# A helical minibinder against 7,8-dihydroneopterin aldolase

The binder covers a patch of 7,8-dihydroneopterin aldolase, from Flavobacteriales, where a short helix bearing glutamates and branched hydrophobic side chains lies beside strand residues and a proline-containing loop.

Target sequence: MTGHRIDVLGQRFYSNHGCLPEEAVIGQEYLVNVRIWVDLTPSAESDDLDQTVDYVDVHRICAREMAIRSKLVEHVAGRILKALRAELPLTNAIDRIEVEITKFAPPIGGDCDRIAVTLQG

Starting binder: GRRFLERIEEQLDEIVSLFREMRRGDPEKASRYASMFYLFVRNKRRLLKRAREAGGPPEDRAYIRELERRLEEFERELEEFERELARQ

Backbone model:
């Protein structure tokens, strides 16, 4: 394994995830980072899009799943991870995918800017 | 389009109503959600700015300005609430 990866970072969404009924109405800002470990030697040599992971596809999947409400942040992170594994080309060549979702302004009382959940698979 | 703006208006009506009900019944809870209310305002202002920049019929542009005015009014209501809490 080369340790090569593609990072799709800082994808911002406004979504209504959360367990509290007020969260479903008000919504919150979220940030999604996706990191995909895959050997980039073939595409680095060939300049061929068919030999790499297209980060437009990654963003499209993230946007779709973030638009579907979940109560738990890890539940939507799990849906994204599952969808990336199922829908990206080269999935057998992908060693690992990491999905990190940040929820800003959690209504937990006190001065907390954000919480984050990270899943790997 | 016009349905997009109508959806923003419906959301704004619901959010303003929720805040006012929460403020009256449970001000500590309203304070806990204050940052979320501010993020709502910021998000809708951004969407309206994009809609204004995209162009469109004059009647939609007038509707955008009205919604922007209502968001500004709500933001001032949030600021007044927070000042009120700070005095306690």
């Amino acid at each position: 394994m080369t340790g090569h990866r593609i990072d799709v970072l800082g994808q911002r969404f406004y979504s209504n995830h959360g367990c509290l009924p007020e969260e479903a109405v008000i919504g919150q800002e979220y940030l999604v980072n996706v990191r995909i470990w895959v050997d980039l030697t073939p595409s680095a040599e060939s300049d061929d899009l068919d030999q790499t992971v297209d980060y437009v596809d990654v963003h499209r999947i993230c946007a779709r799943e973030m638009a579907i409400r979940s109560k738990l942040v890890e539940h939507v992170a799990g849906r994204i991870l599952k969808a990336l594994r199922a829908e990206l080309p080269l999935t057998n060549a992908i060693d690992r995918i990491e999905v990190e979702i940040t929820k800003f302004a959690p209504p937990i009382g006190g001065d907390c800017d954000r919480i984050a959940v990270t899943l790997q698979g | 389009g016009r349905r997009f703006l109508e959806r923003i208006e419906e959301q704004l009506d619901e959010i303003v109503s929720l805040f006012r009900e929460m403020r009256r019944g449970d001000p500590e809870k309203a304070s806990r959600y204050a940052s979320m209310f501010y993020l709502f305002v910021r998000n809708k202002r951004r969407l309206l700015k994009r809609a204004r920049e995209a162009g469109g019929p004059p009647e939609d542009r007038a509707y955008i300005r009205e919604l922007e005015r209502r968001l500004e009014e709500f933001e001032r209501e949030l600021e007044e609430f927070e000042r009120e809490l700070a005095r306690q």

The binder's first helix lays Glu14, Ile15, Leu18 and Met22 against the target's helix. Its second helix sets Tyr33 and Met36 between that helix and the loop, then reaches the strands with Leu39, Arg42 and Asn43. All structures and binding outcomes here come from prediction, and none has been measured.

Mutations are always in the binder. Each variant is built on and compared with the running best, initially the starting design.

## Met36Val

Met36Val is predicted to diminish binding sharply. Methionine bridges target Glu23, Ile26, Gln28 and Pro107, whereas with valine the binder cannot be placed reliably. A short, branched side chain probably cannot span the same space.

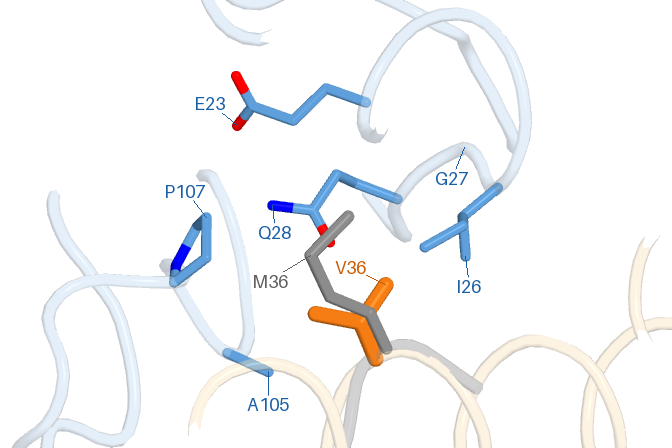
Met36Val, with the old side chain gray, the new one orange, and target residues including Glu23, Ile26, Gln28 and Pro107 blue. In every panel, a dashed line is a polar contact in that particular model; a bond that most other predictions lack is treated as absent in the text.

## Tyr33Ala

Predicted affinity decreases with Tyr33Ala. Tyrosine hydrogen-bonds to target Glu22 and rests against it, Ile26 and Pro107. The alanine variant has no dependable binding mode, suggesting that a methyl group leaves too much of this surface uncovered.

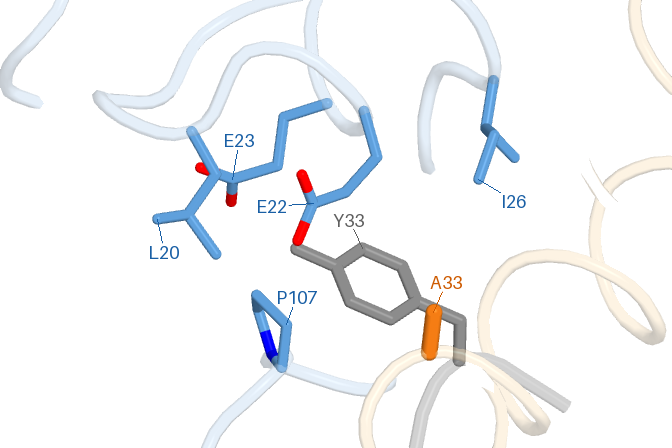
Tyr33Ala beside target Glu22, Ile26 and Pro107.

## Met36Phe

Met36Phe is expected to reduce affinity greatly. No trustworthy complex emerges, so the ring's contacts are unknown. Phenylalanine is hydrophobic too, but may be too broad and rigid to follow methionine's path between the target's helix and loop.

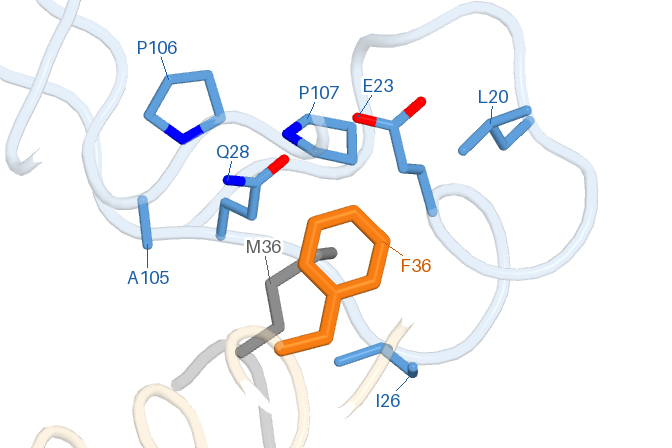
Met36Phe among target Glu23, Ile26, Gln28 and Pro107.

## Ile15Met and Leu18Ile

Together, Ile15Met and Leu18Ile are predicted to diminish binding. Both original residues touch target Val25 and Ile26, and Leu18 also meets target Glu22. The docking becomes uncertain, hinting that shape matters on this hydrophobic face of the first helix, though neither mutation can be singled out.

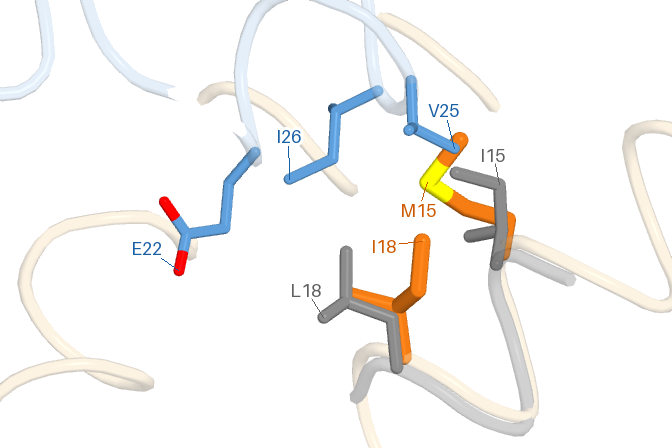
Ile15Met and Leu18Ile opposite target Glu22, Val25 and Ile26.

## Tyr33Ile

Tyr33Ile leaves predicted affinity about the same. Isoleucine still leans on target Glu22 but gives up the hydrogen bond and the contacts with Ile26 and Pro107. Binder Leu39 picks up target Phe104 and Ala105, which may compensate. Tyrosine stays in the running best.

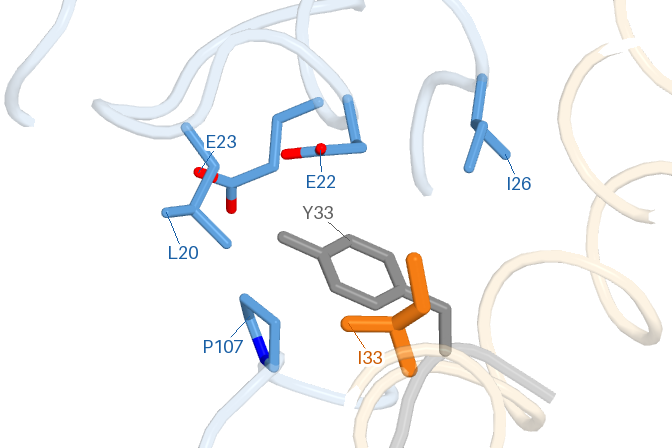
Tyr33Ile near target Glu22, Ile26 and Pro107.

## Glu14Asn

Glu14Asn is expected to have little effect on affinity and is not kept. The first-helix glutamate lies against target Val25, which the shorter asparagine only grazes, so this contact seems to contribute little.

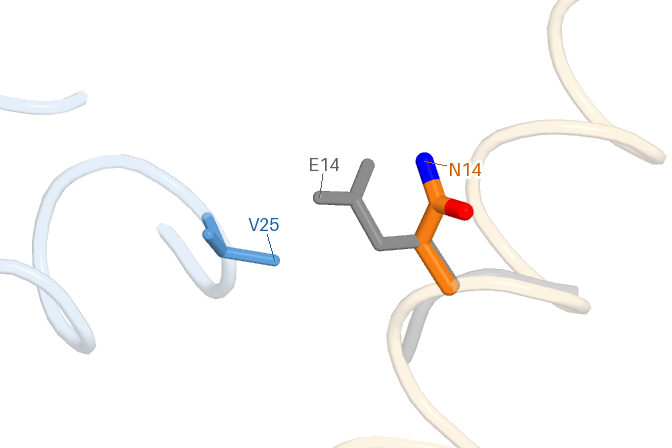
Glu14Asn next to target Val25.

## Tyr33Met

With Tyr33Met, predicted affinity holds steady, and the running best is unchanged. Methionine retains packing against target Glu22 and Pro107, losing Ile26 and the hydrogen bond. As with isoleucine, a sizeable nonpolar side chain appears to manage without the hydroxyl.

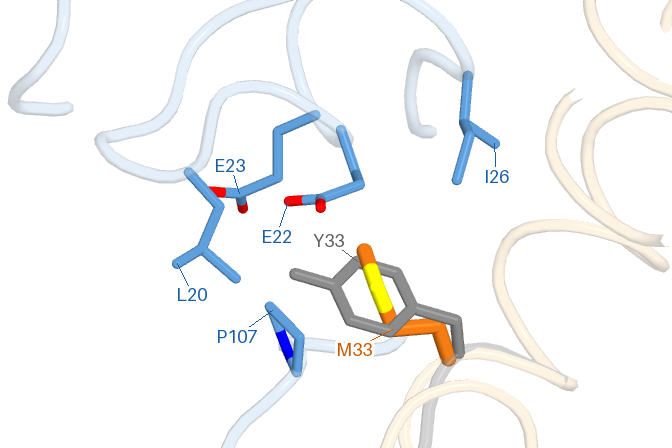
Tyr33Met alongside target Glu22, Ile26 and Pro107.

## Met36Tyr

Met36Tyr is expected to reduce affinity. Methionine's contacts across the target's helix, strand and loop give way to an unresolved docking. The penalty is smaller than with phenylalanine, but again an aromatic ring seems a poor fit.

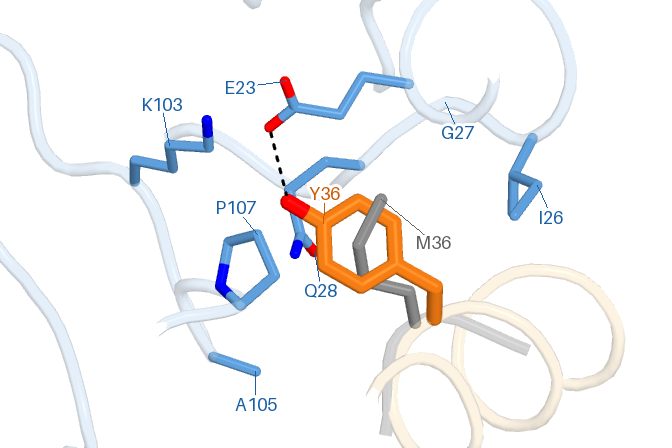
Met36Tyr amid target Glu23, Ile26, Gln28 and Pro107.

## Ile15Val

Ile15Val is predicted to boost binding strongly and becomes the running best. Valine, one carbon smaller, stays on target Val25 but lets go of Ile26, while binder Glu14 loses its contact with Val25. These losses do not explain the gain. Possibly the smaller side chain lets the first helix settle more comfortably.

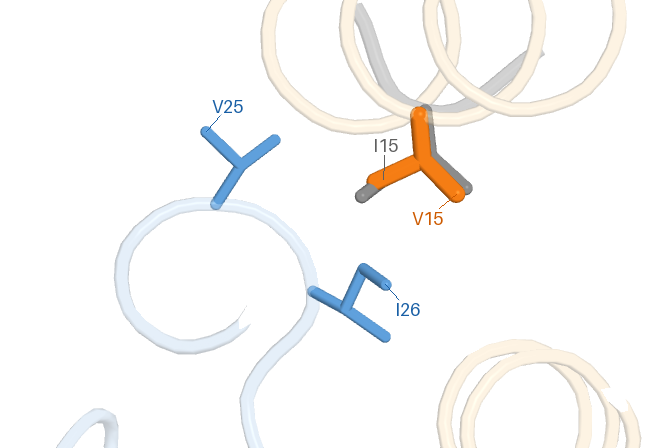
Ile15Val facing target Val25 and Ile26.

## Val15Ala

Predicted affinity decreases with Val15Ala, so valine stays. Alanine scarcely reaches target Val25, and a new contact between binder Met36 and target Ala105 evidently does not make up for it. Position 15 seems to have a preferred size, between alanine and isoleucine.

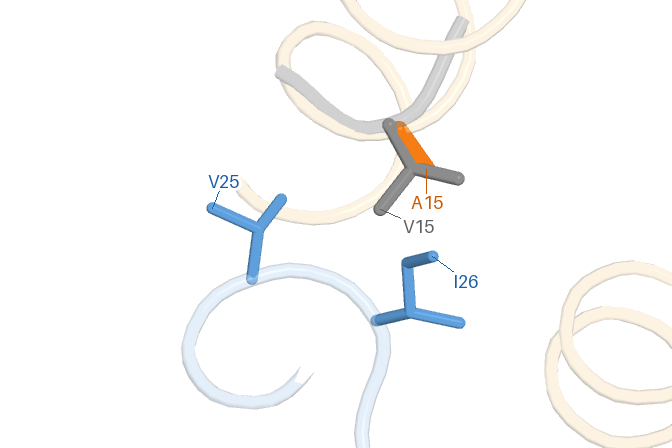
Val15Ala beside target Val25 and Ile26.

## Ser35Pro and Leu39Ser

The pair Ser35Pro and Leu39Ser is expected to enhance affinity, and both join Val15 in the running best. On the second helix, proline brushes target Ala105, as serine does, and also Gln28. Position 39 trades packing against target Glu29 for a hydrogen bond to Gln28.

Binder Phe40 gains a backbone hydrogen bond with target Tyr14, while binder Arg42 loses its salt bridge to target Glu29. A small hydroxyl side chain may suit these polar strand residues, but the credit cannot be divided between the mutations.

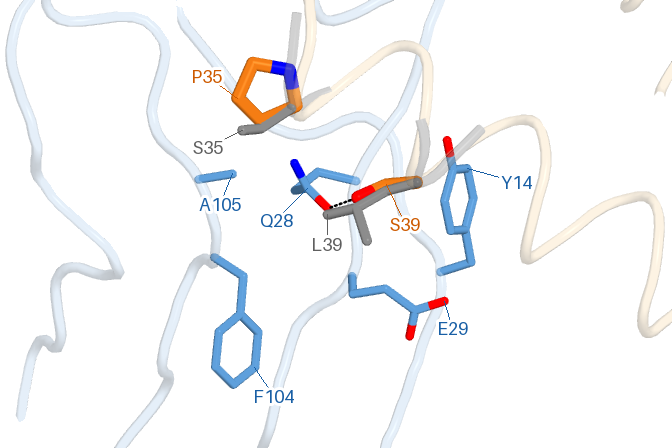
Ser35Pro and Leu39Ser near target Tyr14, Gln28, Glu29 and Ala105.

## Met36Leu

Met36Leu brings a steep decrease in predicted affinity. Leucine touches target Glu23, Ile26, Gln28 and Pro107 just as methionine does, so the local contacts offer no explanation. Farther away, binder Lys29 stops packing against target Glu22, and binder Phe40 loses its backbone hydrogen bond with target Tyr14. Leucine's branch may disturb the seating of the second helix.

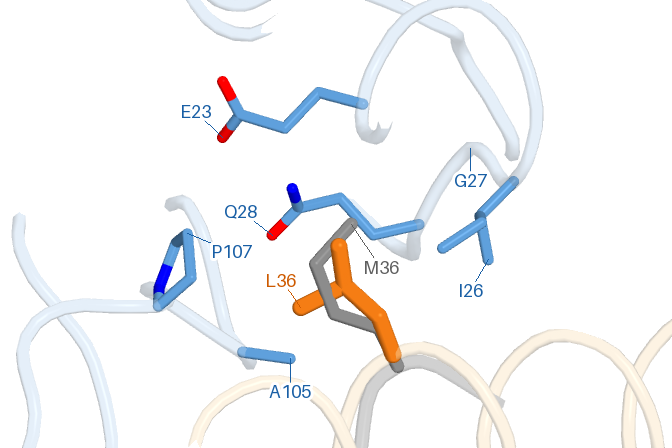
Met36Leu among target Glu23, Ile26, Gln28 and Pro107.

## Tyr33Phe

Predicted affinity increases greatly with Tyr33Phe, which is carried forward. The ring gives up its hydrogen bond to target Glu22, keeps its packing against Glu22, Ile26 and Pro107, and adds Leu20 and Glu23. Binder Arg32, Pro35 and Met36 gain packing with target Ile108, Ala105 and Gly27 respectively, although binder Ser39 loses its hydrogen bond to target Gln28.

Without a hydroxyl to accommodate, the ring can plausibly nestle closer to the target's leucine and the aliphatic stems of its glutamates.

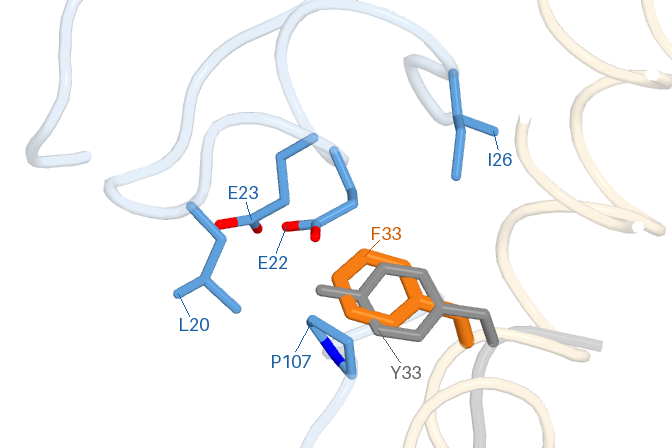
Tyr33Phe with target Leu20, Glu22, Glu23, Ile26 and Pro107.

## Met36Gly and Phe40Ile

Combining Met36Gly with Phe40Ile is predicted to diminish binding. Glycine replaces methionine's broad packing with glancing contacts to target Tyr14, Ile26 and Gln28. Ile40 keeps the backbone hydrogen bond with Tyr14 and adds packing against Tyr14 and Ile26.

Binder Pro35 loses its packing with target Ala105. Binder Ser39 exchanges packing against target Gln28 and a hydrogen bond to the Glu29 backbone for a hydrogen bond to Gln28, and binder Arg46 forms a salt bridge with Glu29. The gap at position 36 is a likely cost, though the two effects are not separated.

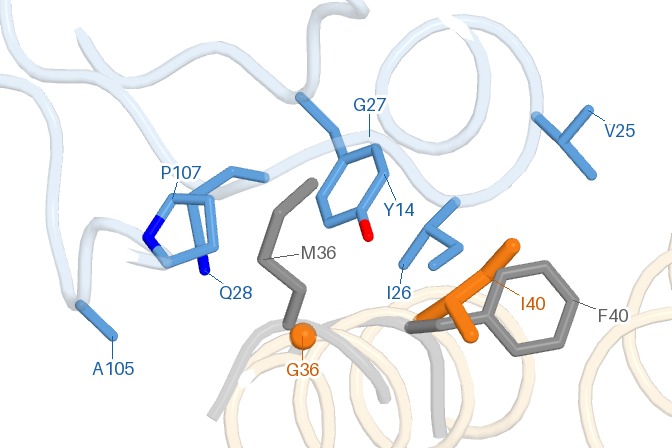
Met36Gly and Phe40Ile opposite target Tyr14, Ile26, Gln28 and Pro107.

## Leu18Val and Phe33Tyr

Leu18Val with Phe33Tyr is expected to reduce affinity markedly. Valine holds target Glu22 and Val25 but falls short of Ile26, and tyrosine gives up target Leu20 and Glu23. Binder Glu14, Pro35 and Met36 also lose packing, while Ser39 and Arg46 gain polar links to target Gln28 and Glu29. The result agrees with the earlier comparison of tyrosine and phenylalanine, leaving the share of Leu18Val unknown.

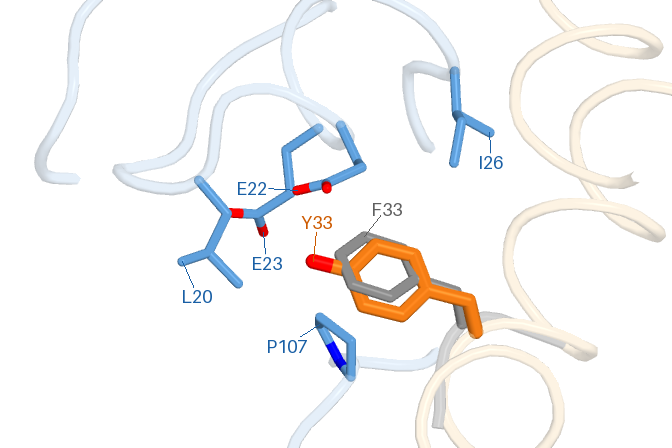
Phe33Tyr beside target Leu20, Glu22, Glu23, Ile26 and Pro107.

## Phe33Arg and Phe40His

With Phe33Arg and Phe40His, predicted affinity decreases sharply. Arginine forms a salt bridge with target Glu22 and still touches Leu20, but abandons Glu23, Ile26 and Pro107. His40 meets target Ile26 and lacks the backbone hydrogen bond with Tyr14.

The whole binder shifts: its Gln11, Val15 and Pro35 reach target Tyr14, Ile26 and Pro107 respectively, while its Glu14 and Leu18 leave Val25 and its Arg32 leaves Ile108. The new charge pair seems unable to repay the lost packing, though either mutation could drive the shift.

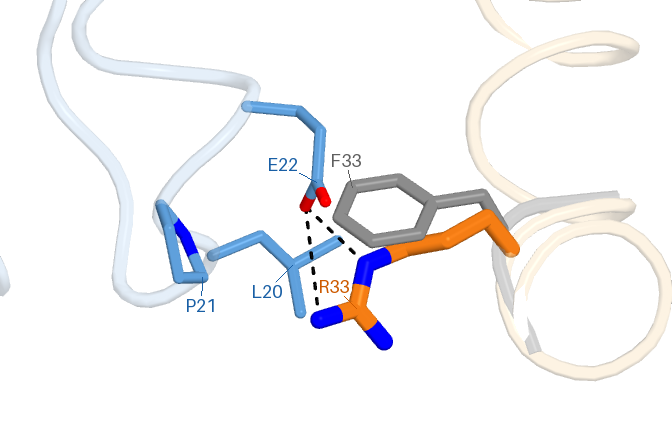
Phe33Arg near target Leu20, Pro21 and Glu22, with the old binder superimposed on the new pose.

## The best design: Ile15Val, Tyr33Phe, Ser35Pro and Leu39Ser

The overall best carries these four mutations. Its interface is modelled with confidence, and its predicted affinity is far above that of the starting design.

Final binder: GRRFLERIEEQLDEVVSLFREMRRGDPEKASRFAPMFYSFVRNKRRLLKRAREAGGPPEDRAYIRELERRLEEFERELEEFERELARQ

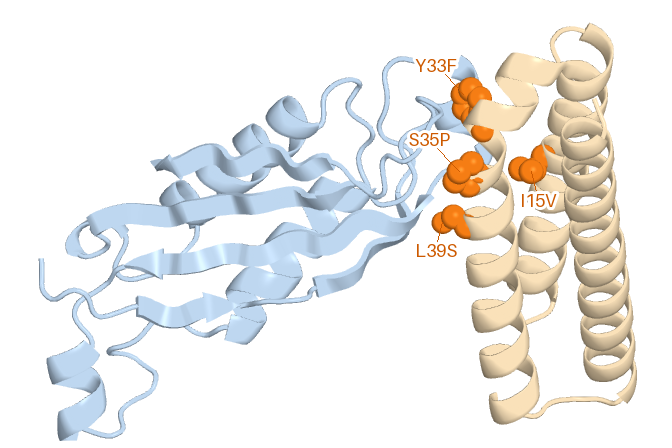
The final complex, with the target pale blue, the binder pale orange and the side chains that differ from the start as orange spheres.

## What this target wants from a binder

The predictions favor a closely fitted nonpolar core at binder positions 33 and 36, bridging target Ile26 and Pro107. Position 33 does best with phenylalanine, even beside the target's glutamates. Position 36 prefers long, flexible, unbranched methionine to every replacement tried. On the first helix, valine is the favored size at position 15, against target Val25, with Leu18 covering target Glu22, Val25 and Ile26.

Around this core, binder Lys29 pairs with target Glu22, and Ser39 and Phe40 make hydrogen bonds to the target's strands. Pro35 and Ser39 are supported only as a pair, while position 14 tolerates asparagine.

The predictions argue against branched or aromatic side chains at 36, alanine at 15 or 33, and sacrificing the phenylalanine's packing at 33 for a polar interaction with target Glu22.